Researcher: Which surface of Salmonella typhimurium UbiJ does this minibinder cover?

The target, its SCP2 domain: LNTFLYRSPALKSARTRLQGKVLCVKLKGFSMPLVLVFSERQVDVLGAWEGEADCTVITQASVLPKLRDRQQLATLIRSGELEVQGDIQVVQNFVALA

The starting binder: SIRERMIRLVRRYKLAAIMAILRFEGAYEENRDLEAMKKAIEDLESTIEGIDERVPILARYTPVSEEELYNFLSALRAIAEEFKRLYEEVRN

A model of the two together, with the target as the first chain:
Amino acid sequence: LNTFLYRSPALKSARTRLQGKVLCVKLKGFSMPLVLVFSERQVDVLGAWEGEADCTVITQASVLPKLRDRQQLATLIRSGELEVQGDIQVVQNFVALA
Amino acid sequence: SIRERMIRLVRRYKLAAIMAILRFEGAYEENRDLEAMKKAIEDLESTIEGIDERVPILARYTPVSEEELYNFLSALRAIAEEFKRLYEEVRN
């Protein structure tokens, strides 16, 4: 995972904006959340976070293909298909980095 | 412990699925990159197969139930089928 995320110089701006951020992803109907902790040189993958994440995303697996379309993000949030708590730029930068 | 290993494995599979999905969409949206699209499909299908082969042990040692695992697999398979359809459409 870290090799692919940190390989490209073109993604340096996204990595910089993610540095120090915590993203929590919750898939409805799946009992384990996914926590990503971004540092300067790596991403740590955890199952829990003791504080508030900088961004928490709650959604269904079927919505994941739509996340790269920024215009759809507003529609998905309005429809309730995507719930974003906290700093939406964190999930936007993560999607760009992927 | 086997419980810790299975919990990490479920997390790894979940992340692998998410990354494959996002990479396909990126390759499709940006430049219809057939090679990247195909690789993403292969990664997603490998993840599906890995989970499917291990449903009983994952359900036994993690908080995720067999029902949740099969529902997740069903969603991933539907996505993989749509991705393959898009791939063939671009290819032709």
């Amino acid at each position: 995972l870290n090799t692919f995320l940190y390989r490209s110089p073109a993604l340096k701006s996204a990595r910089t904006r993610l540095q120090g951020k915590v993203l929590c992803v919750k898939l409805k109907g799946f009992s384990m959340p996914l926590v990503l902790v971004f540092s300067e040189r790596q991403v740590d993958v955890l199952g829990a976070w003791e504080g508030e994440a900088d961004c928490t995303v709650i959604t269904q697996a079927s919505v994941l293909p739509k996340l790269r379309d920024r215009q759809q993000l507003a529609t998905l949030i309005r429809s309730g298909e995507l719930e974003v708590q906290g700093d939406i730029q964190v999930v936007q930068n993560f999607v760009a980095l992927a | 412990s086997i419980r810790e290993r299975m919990i990490r494995l479920v997390r790894r599979y979940k992340l692998a699925a998410i990354m494959a999905i996002l990479r396909f969409e990126g390759a499709y949206e940006e430049n219809r990159d057939l090679e990247a699209m195909k690789k993403a499909i292969e990664d997603l299908e490998s993840t599906i197969e890995g989970i499917d082969e291990r449903v009983p042990i994952l359900a036994r040692y993690t908080p995720v139930s067999e029902e949740e695992l099969y529902n997740f697999l069903s969603a991933l398979r539907a996505i993989a089928e749509e991705f393959k359809r898009l791939y063939e459409e671009v290819r032709n």

Modeller: A largely hydrophobic one, running from the target's Phe30–Met32 loop across strand residues Leu27, Leu34 and Leu36 to helical Pro65 and Phe94, with charged Arg68 alongside. The binder uses its first and third helices and a loop. All structures and binding changes here are predictions, not measurements.

Researcher: With that design as the baseline, what do V10W and K14M do?

Modeller: Predicted affinity is lower. In the binder's first helix, Trp10 keeps valine's contacts with target Phe30 and Met32. Met14 touches target Leu34 but gives up lysine's packing against Leu27 and Phe30 and its hydrogen bond to the Met32 backbone. Either mutation could be responsible.

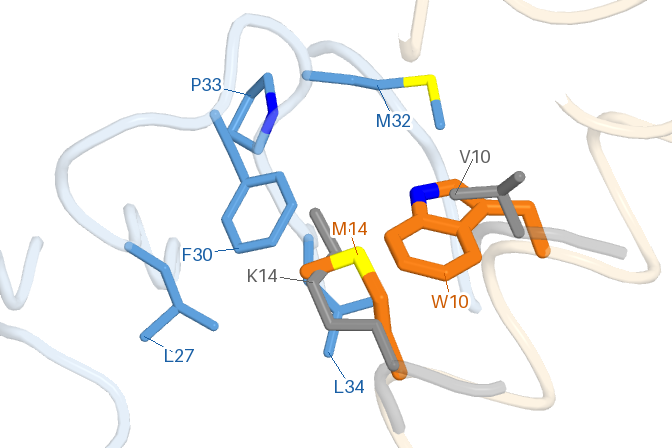
K14M and V10W near target Phe30, Met32 and Leu34, with old side chains gray, new ones orange and target residues blue. The close-ups each come from a single predicted structure, whose polar contacts are dashed; the description keeps to bonds found in a majority of the models.

Researcher: And V10F with E68Y?

Modeller: That mutant is a far poorer predicted binder, with no reliable placement on the target. Binder Glu68, in the third helix, hydrogen-bonds to target Ser31 in the baseline, and tyrosine may not reproduce that.

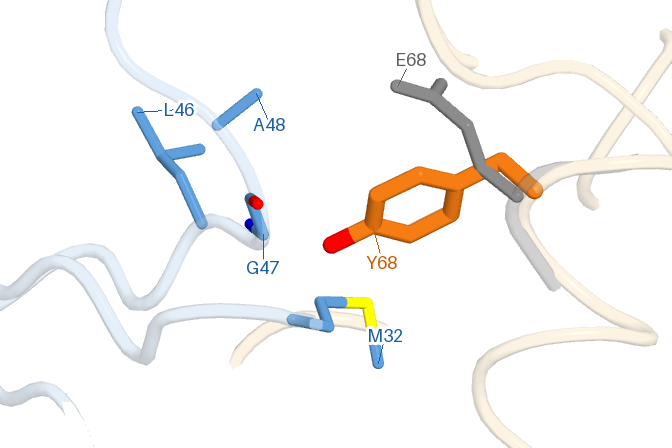
E68Y with target Met32 and Leu46, the old binder overlaid on the new pose.

Researcher: R11I, V64I and E68Y?

Modeller: They come out far behind in the prediction. Binder Arg11 originally lies along target Val45, Leu46 and Gly47, and the binder's loop residue Val64 against Phe30 and Met32. The new contacts are uncertain, though E68Y is again a suspect.

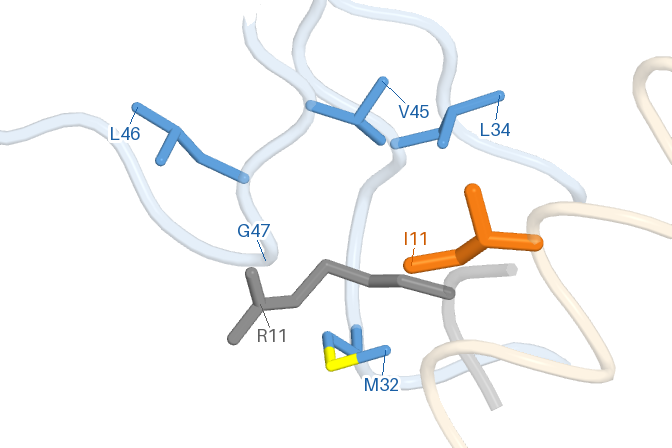
R11I near target Val45, Leu46 and Gly47.

Researcher: What about L15F and G26Q?

Modeller: They are predicted to impair binding severely. Binder Leu15 fits against target Leu1, Leu34 and Leu36, while Gly26 only grazes Arg68. A ring might crowd those leucines, but the new pose is too doubtful to tell.

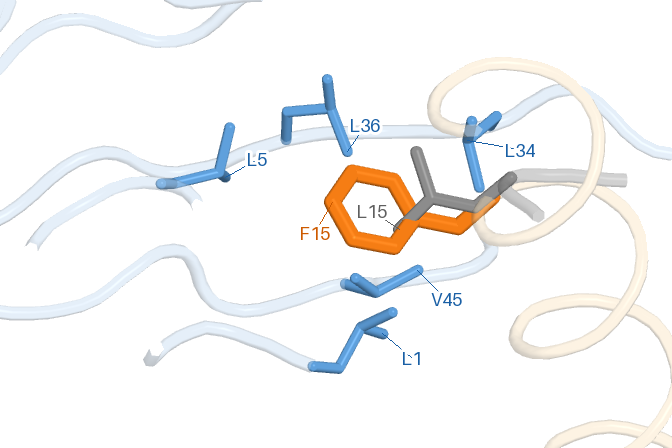
L15F near target Leu1, Leu34 and Leu36.

Researcher: I7E, R23N and V64A?

Modeller: Far inferior by the score, with no dependable pose. Binder Ile7 and Val64 both cover target Met32, so adding charge and trimming a side chain plausibly spoil that hydrophobic cover. Binder Arg23 has little contact to lose.

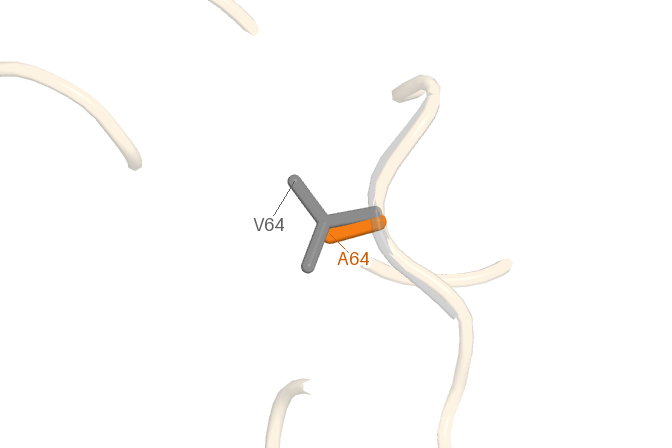
V64A, the old binder overlaid on the new pose, with no target residue near enough to draw.

Researcher: How do L22Y and E68L fare?

Modeller: Predicted affinity is much lower, and the placement unclear. Binder Leu22 normally meets target Val95 and Ala98, where tyrosine may be too large. Leucine at 68 cannot make glutamate's side-chain hydrogen bonds.

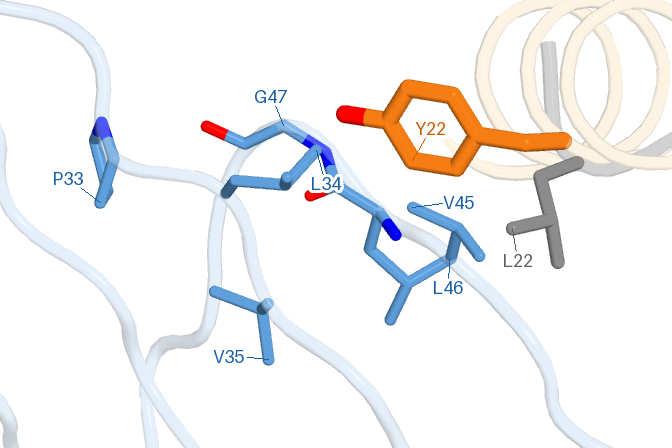
L22Y with target Leu34 and Val45, the old binder overlaid on the new pose.

Researcher: G26S, E29L and L69F?

Modeller: The prediction is about level, so the baseline stays. Binder Ser26 gains a hydrogen bond to target Arg68, Leu29 newly rests against that arginine, and Phe69 keeps leucine's contact with Phe30. The added contacts bring no evident net benefit.

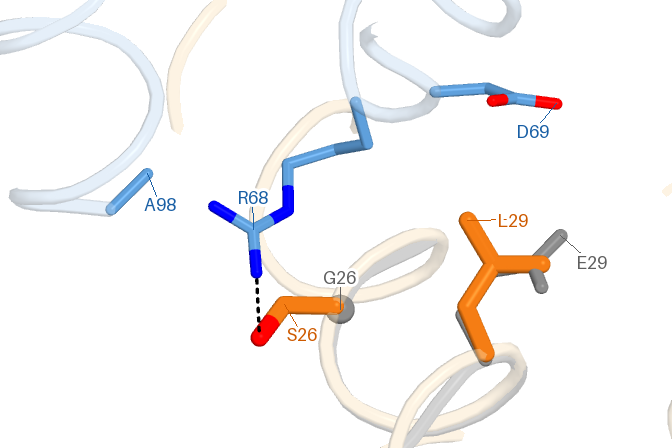
G26S and E29L near target Arg68 and Asp69.

Researcher: I7L, L15Y and F83M?

Modeller: This mutant falls far behind in the prediction, its contacts unresolved. In the baseline, binder Ile7 touches target Met32 and Phe83 touches Pro65. Another aromatic replacing binder Leu15 hints that the target's leucine cluster prefers an aliphatic partner.

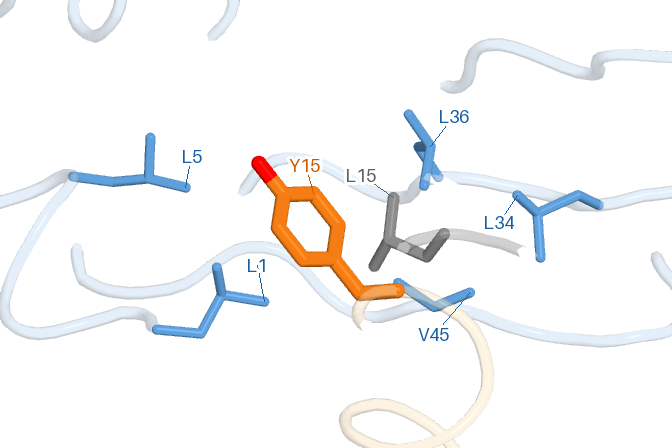
L15Y near target Leu1, Leu34 and Leu36.

Researcher: What happens with R11M, V64I and F72A?

Modeller: Predicted binding is greatly impaired, and no trustworthy pose emerges. Alanine removes the binder's Phe72 ring from target Leu27, Phe30 and Ala61. That seems costly, although the other mutations may contribute.

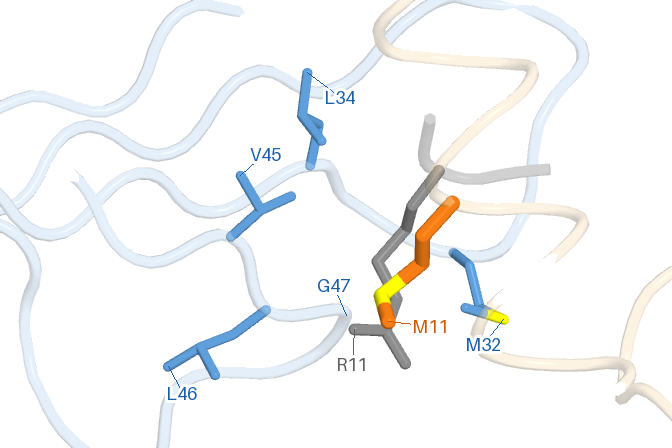
R11M near target Val45, Leu46 and Gly47.

Researcher: R23Y with G26E?

Modeller: A much poorer predicted binder. Binder Arg23 only brushes target Phe4 and Ala98, as Gly26 does Arg68, and the new arrangement is uncertain. The contacts don't explain so large a loss.

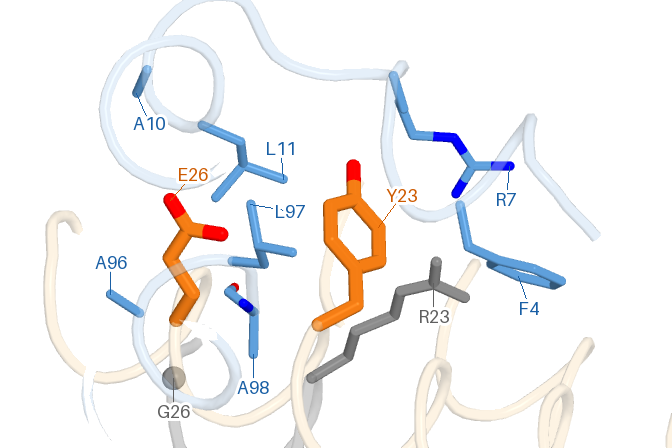
G26E and R23Y with target Phe4, Arg7 and Ala98.

Researcher: M19L, R23Q and E25S?

Modeller: Predicted affinity is higher, and all three first-helix mutations enter the baseline. Binder Leu19 keeps methionine's contact with target Phe94 but not Ala98, and Gln23 settles against Phe4. Where binder Glu25 simply lay against target Pro65 and Arg68, Ser25 hydrogen-bonds to the Pro65 backbone and still touches Arg68. A short hydroxyl may suit that spot, though its share is not isolated.

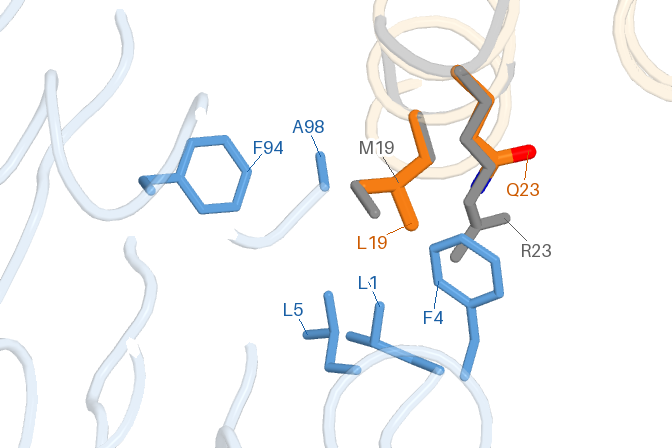
M19L and R23Q near target Phe4, Phe94 and Ala98.

Researcher: From there, L22W and G26K?

Modeller: Far inferior by the score, without a credible pose. Binder Leu22 sits among target Arg68, Phe94, Val95 and Ala98, where tryptophan may not fit. Lys26 could also bring positive charge close to that arginine.

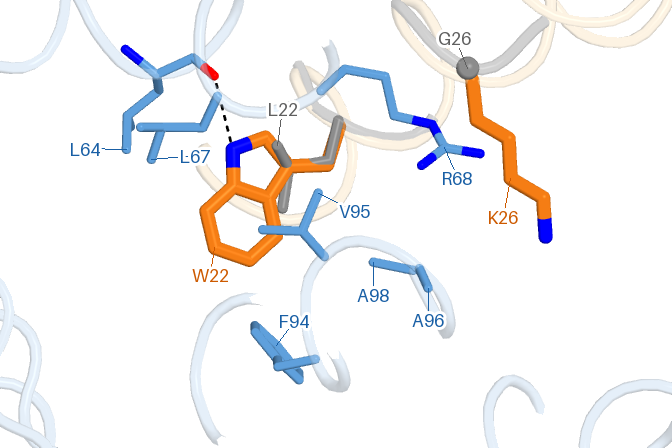
L22W and G26K near target Arg68, Phe94 and Val95.

Researcher: V64Y, E68Y and F72M?

Modeller: Predicted affinity is far lower. All three original binder residues engage the target's Gly29–Met32 loop. Their replacements cannot be placed reliably, but probably disturb that fit.

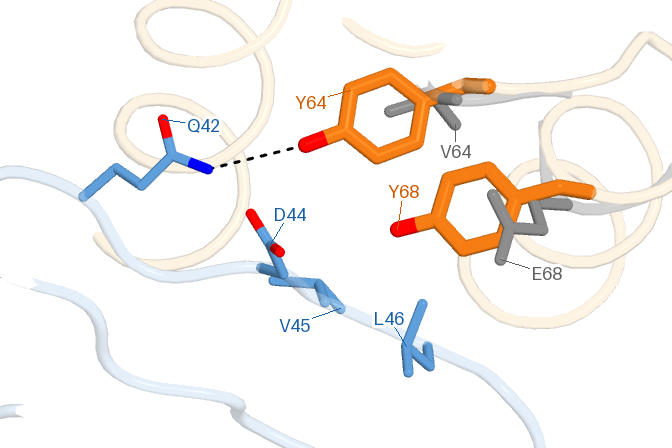
E68Y and V64Y with target Asp44 and Leu46, the old binder overlaid on the new pose.

Researcher: E29K and E68Y?

Modeller: They come out far behind in the prediction, with the pose in doubt. Binder Glu29 lies near like-charged target Asp69, so lysine looks chemically reasonable. Losing binder Glu68's hydrogen bond to target Ser31 is the likelier cause.

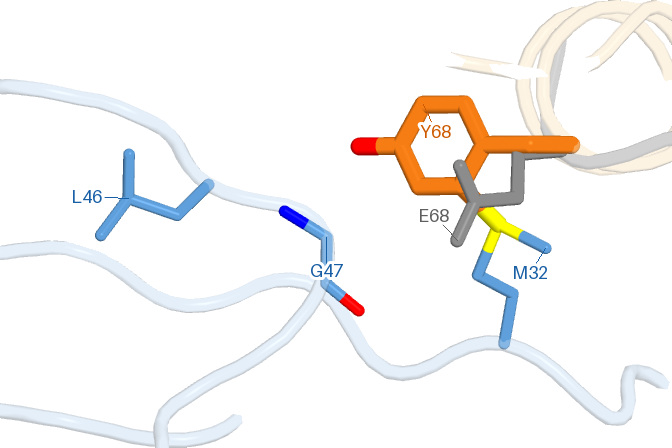
E68Y with target Met32, Leu46 and Gly47, the old binder overlaid on the new pose.

Researcher: K14M with G26A?

Modeller: They are predicted to improve binding greatly, and both join the baseline. Binder Met14 loses lysine's backbone hydrogen bond but nestles among target Leu27, Phe30, Met32 and Leu34, plausibly avoiding the cost of burying a charge. Ala26 rests on target Arg68, which glycine hardly reached. Binder Glu68 also regains a hydrogen bond to the target's Ser31 backbone. The earlier loss with K14M may therefore reflect V10W, although the backgrounds differ.

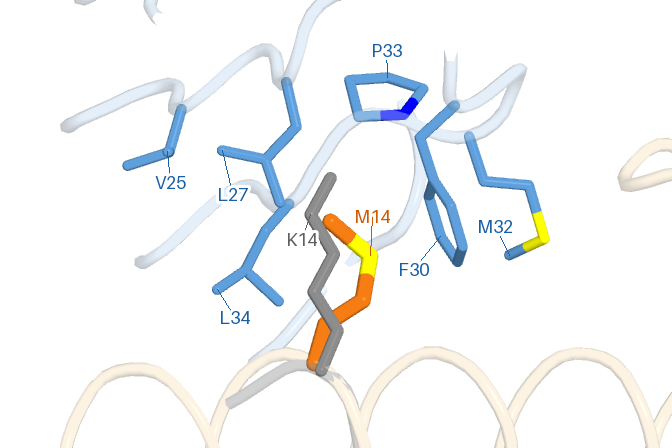
K14M near target Leu27, Phe30, Met32 and Leu34.

Researcher: R11A and E29L?

Modeller: This mutant comes out ahead in the prediction and becomes the baseline. Of arginine's contacts, binder Ala11 keeps only target Leu46, while binder Leu15 now reaches Val45 and Ile18 reaches Leu64. Leu29 touches target Asp69 as well as glutamate's partner Arg68. Removing an acid near Asp69 may help, as may less bulk at 11, but E29L also appeared in the mutant that scored level.

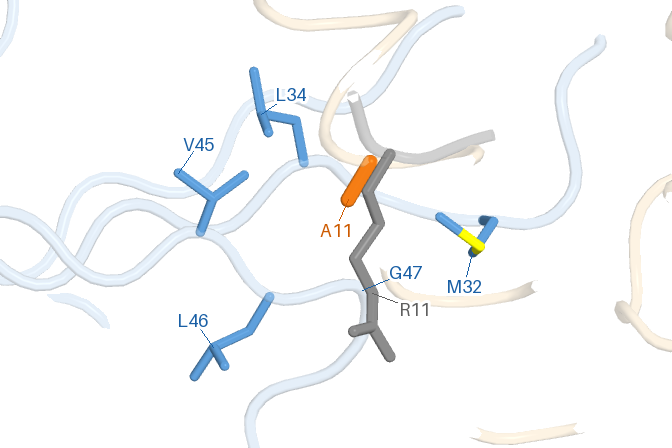
R11A near target Val45, Leu46 and Gly47.

Researcher: Which design is best overall?

Modeller: That one, a far better predicted binder than the start, with a confidently modelled interface. It carries R11A, K14M, M19L, R23Q, E25S, G26A and E29L.

Its sequence: SIRERMIRLVARYMLAAILAILQFSAAYLENRDLEAMKKAIEDLESTIEGIDERVPILARYTPVSEEELYNFLSALRAIAEEFKRLYEEVRN

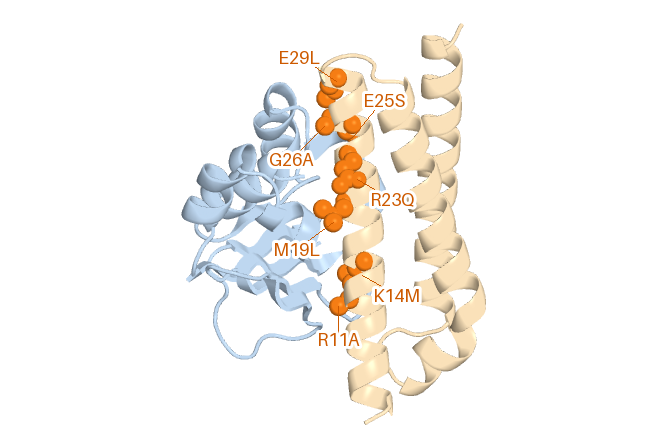
The final complex, target pale blue and binder pale orange, with side chains that differ from the start as orange spheres.

Researcher: So what does this target want from a binder?

Modeller: The predictions favor a first helix with medium-sized hydrophobic side chains: Met14 and Leu15 on the target's strand leucines, and Leu19 and Leu22 around its Phe94 and Val95. Small Ala11 is enough beside target Leu46. Around target Arg68, they favor small Ser25 and Ala26, uncharged Leu29 and a salt bridge from Glu30. At the target's Phe30 loop, they favor keeping the binder's hydrophobic Val10, Val64 and Phe72, with Glu68 hydrogen-bonding to target Ser31.

They argue against aromatics at binder positions 10, 15 and 22, long side chains at 26, and replacing Val64, Glu68 or Phe72. Since every mutant combines mutations, each of these preferences remains an inference.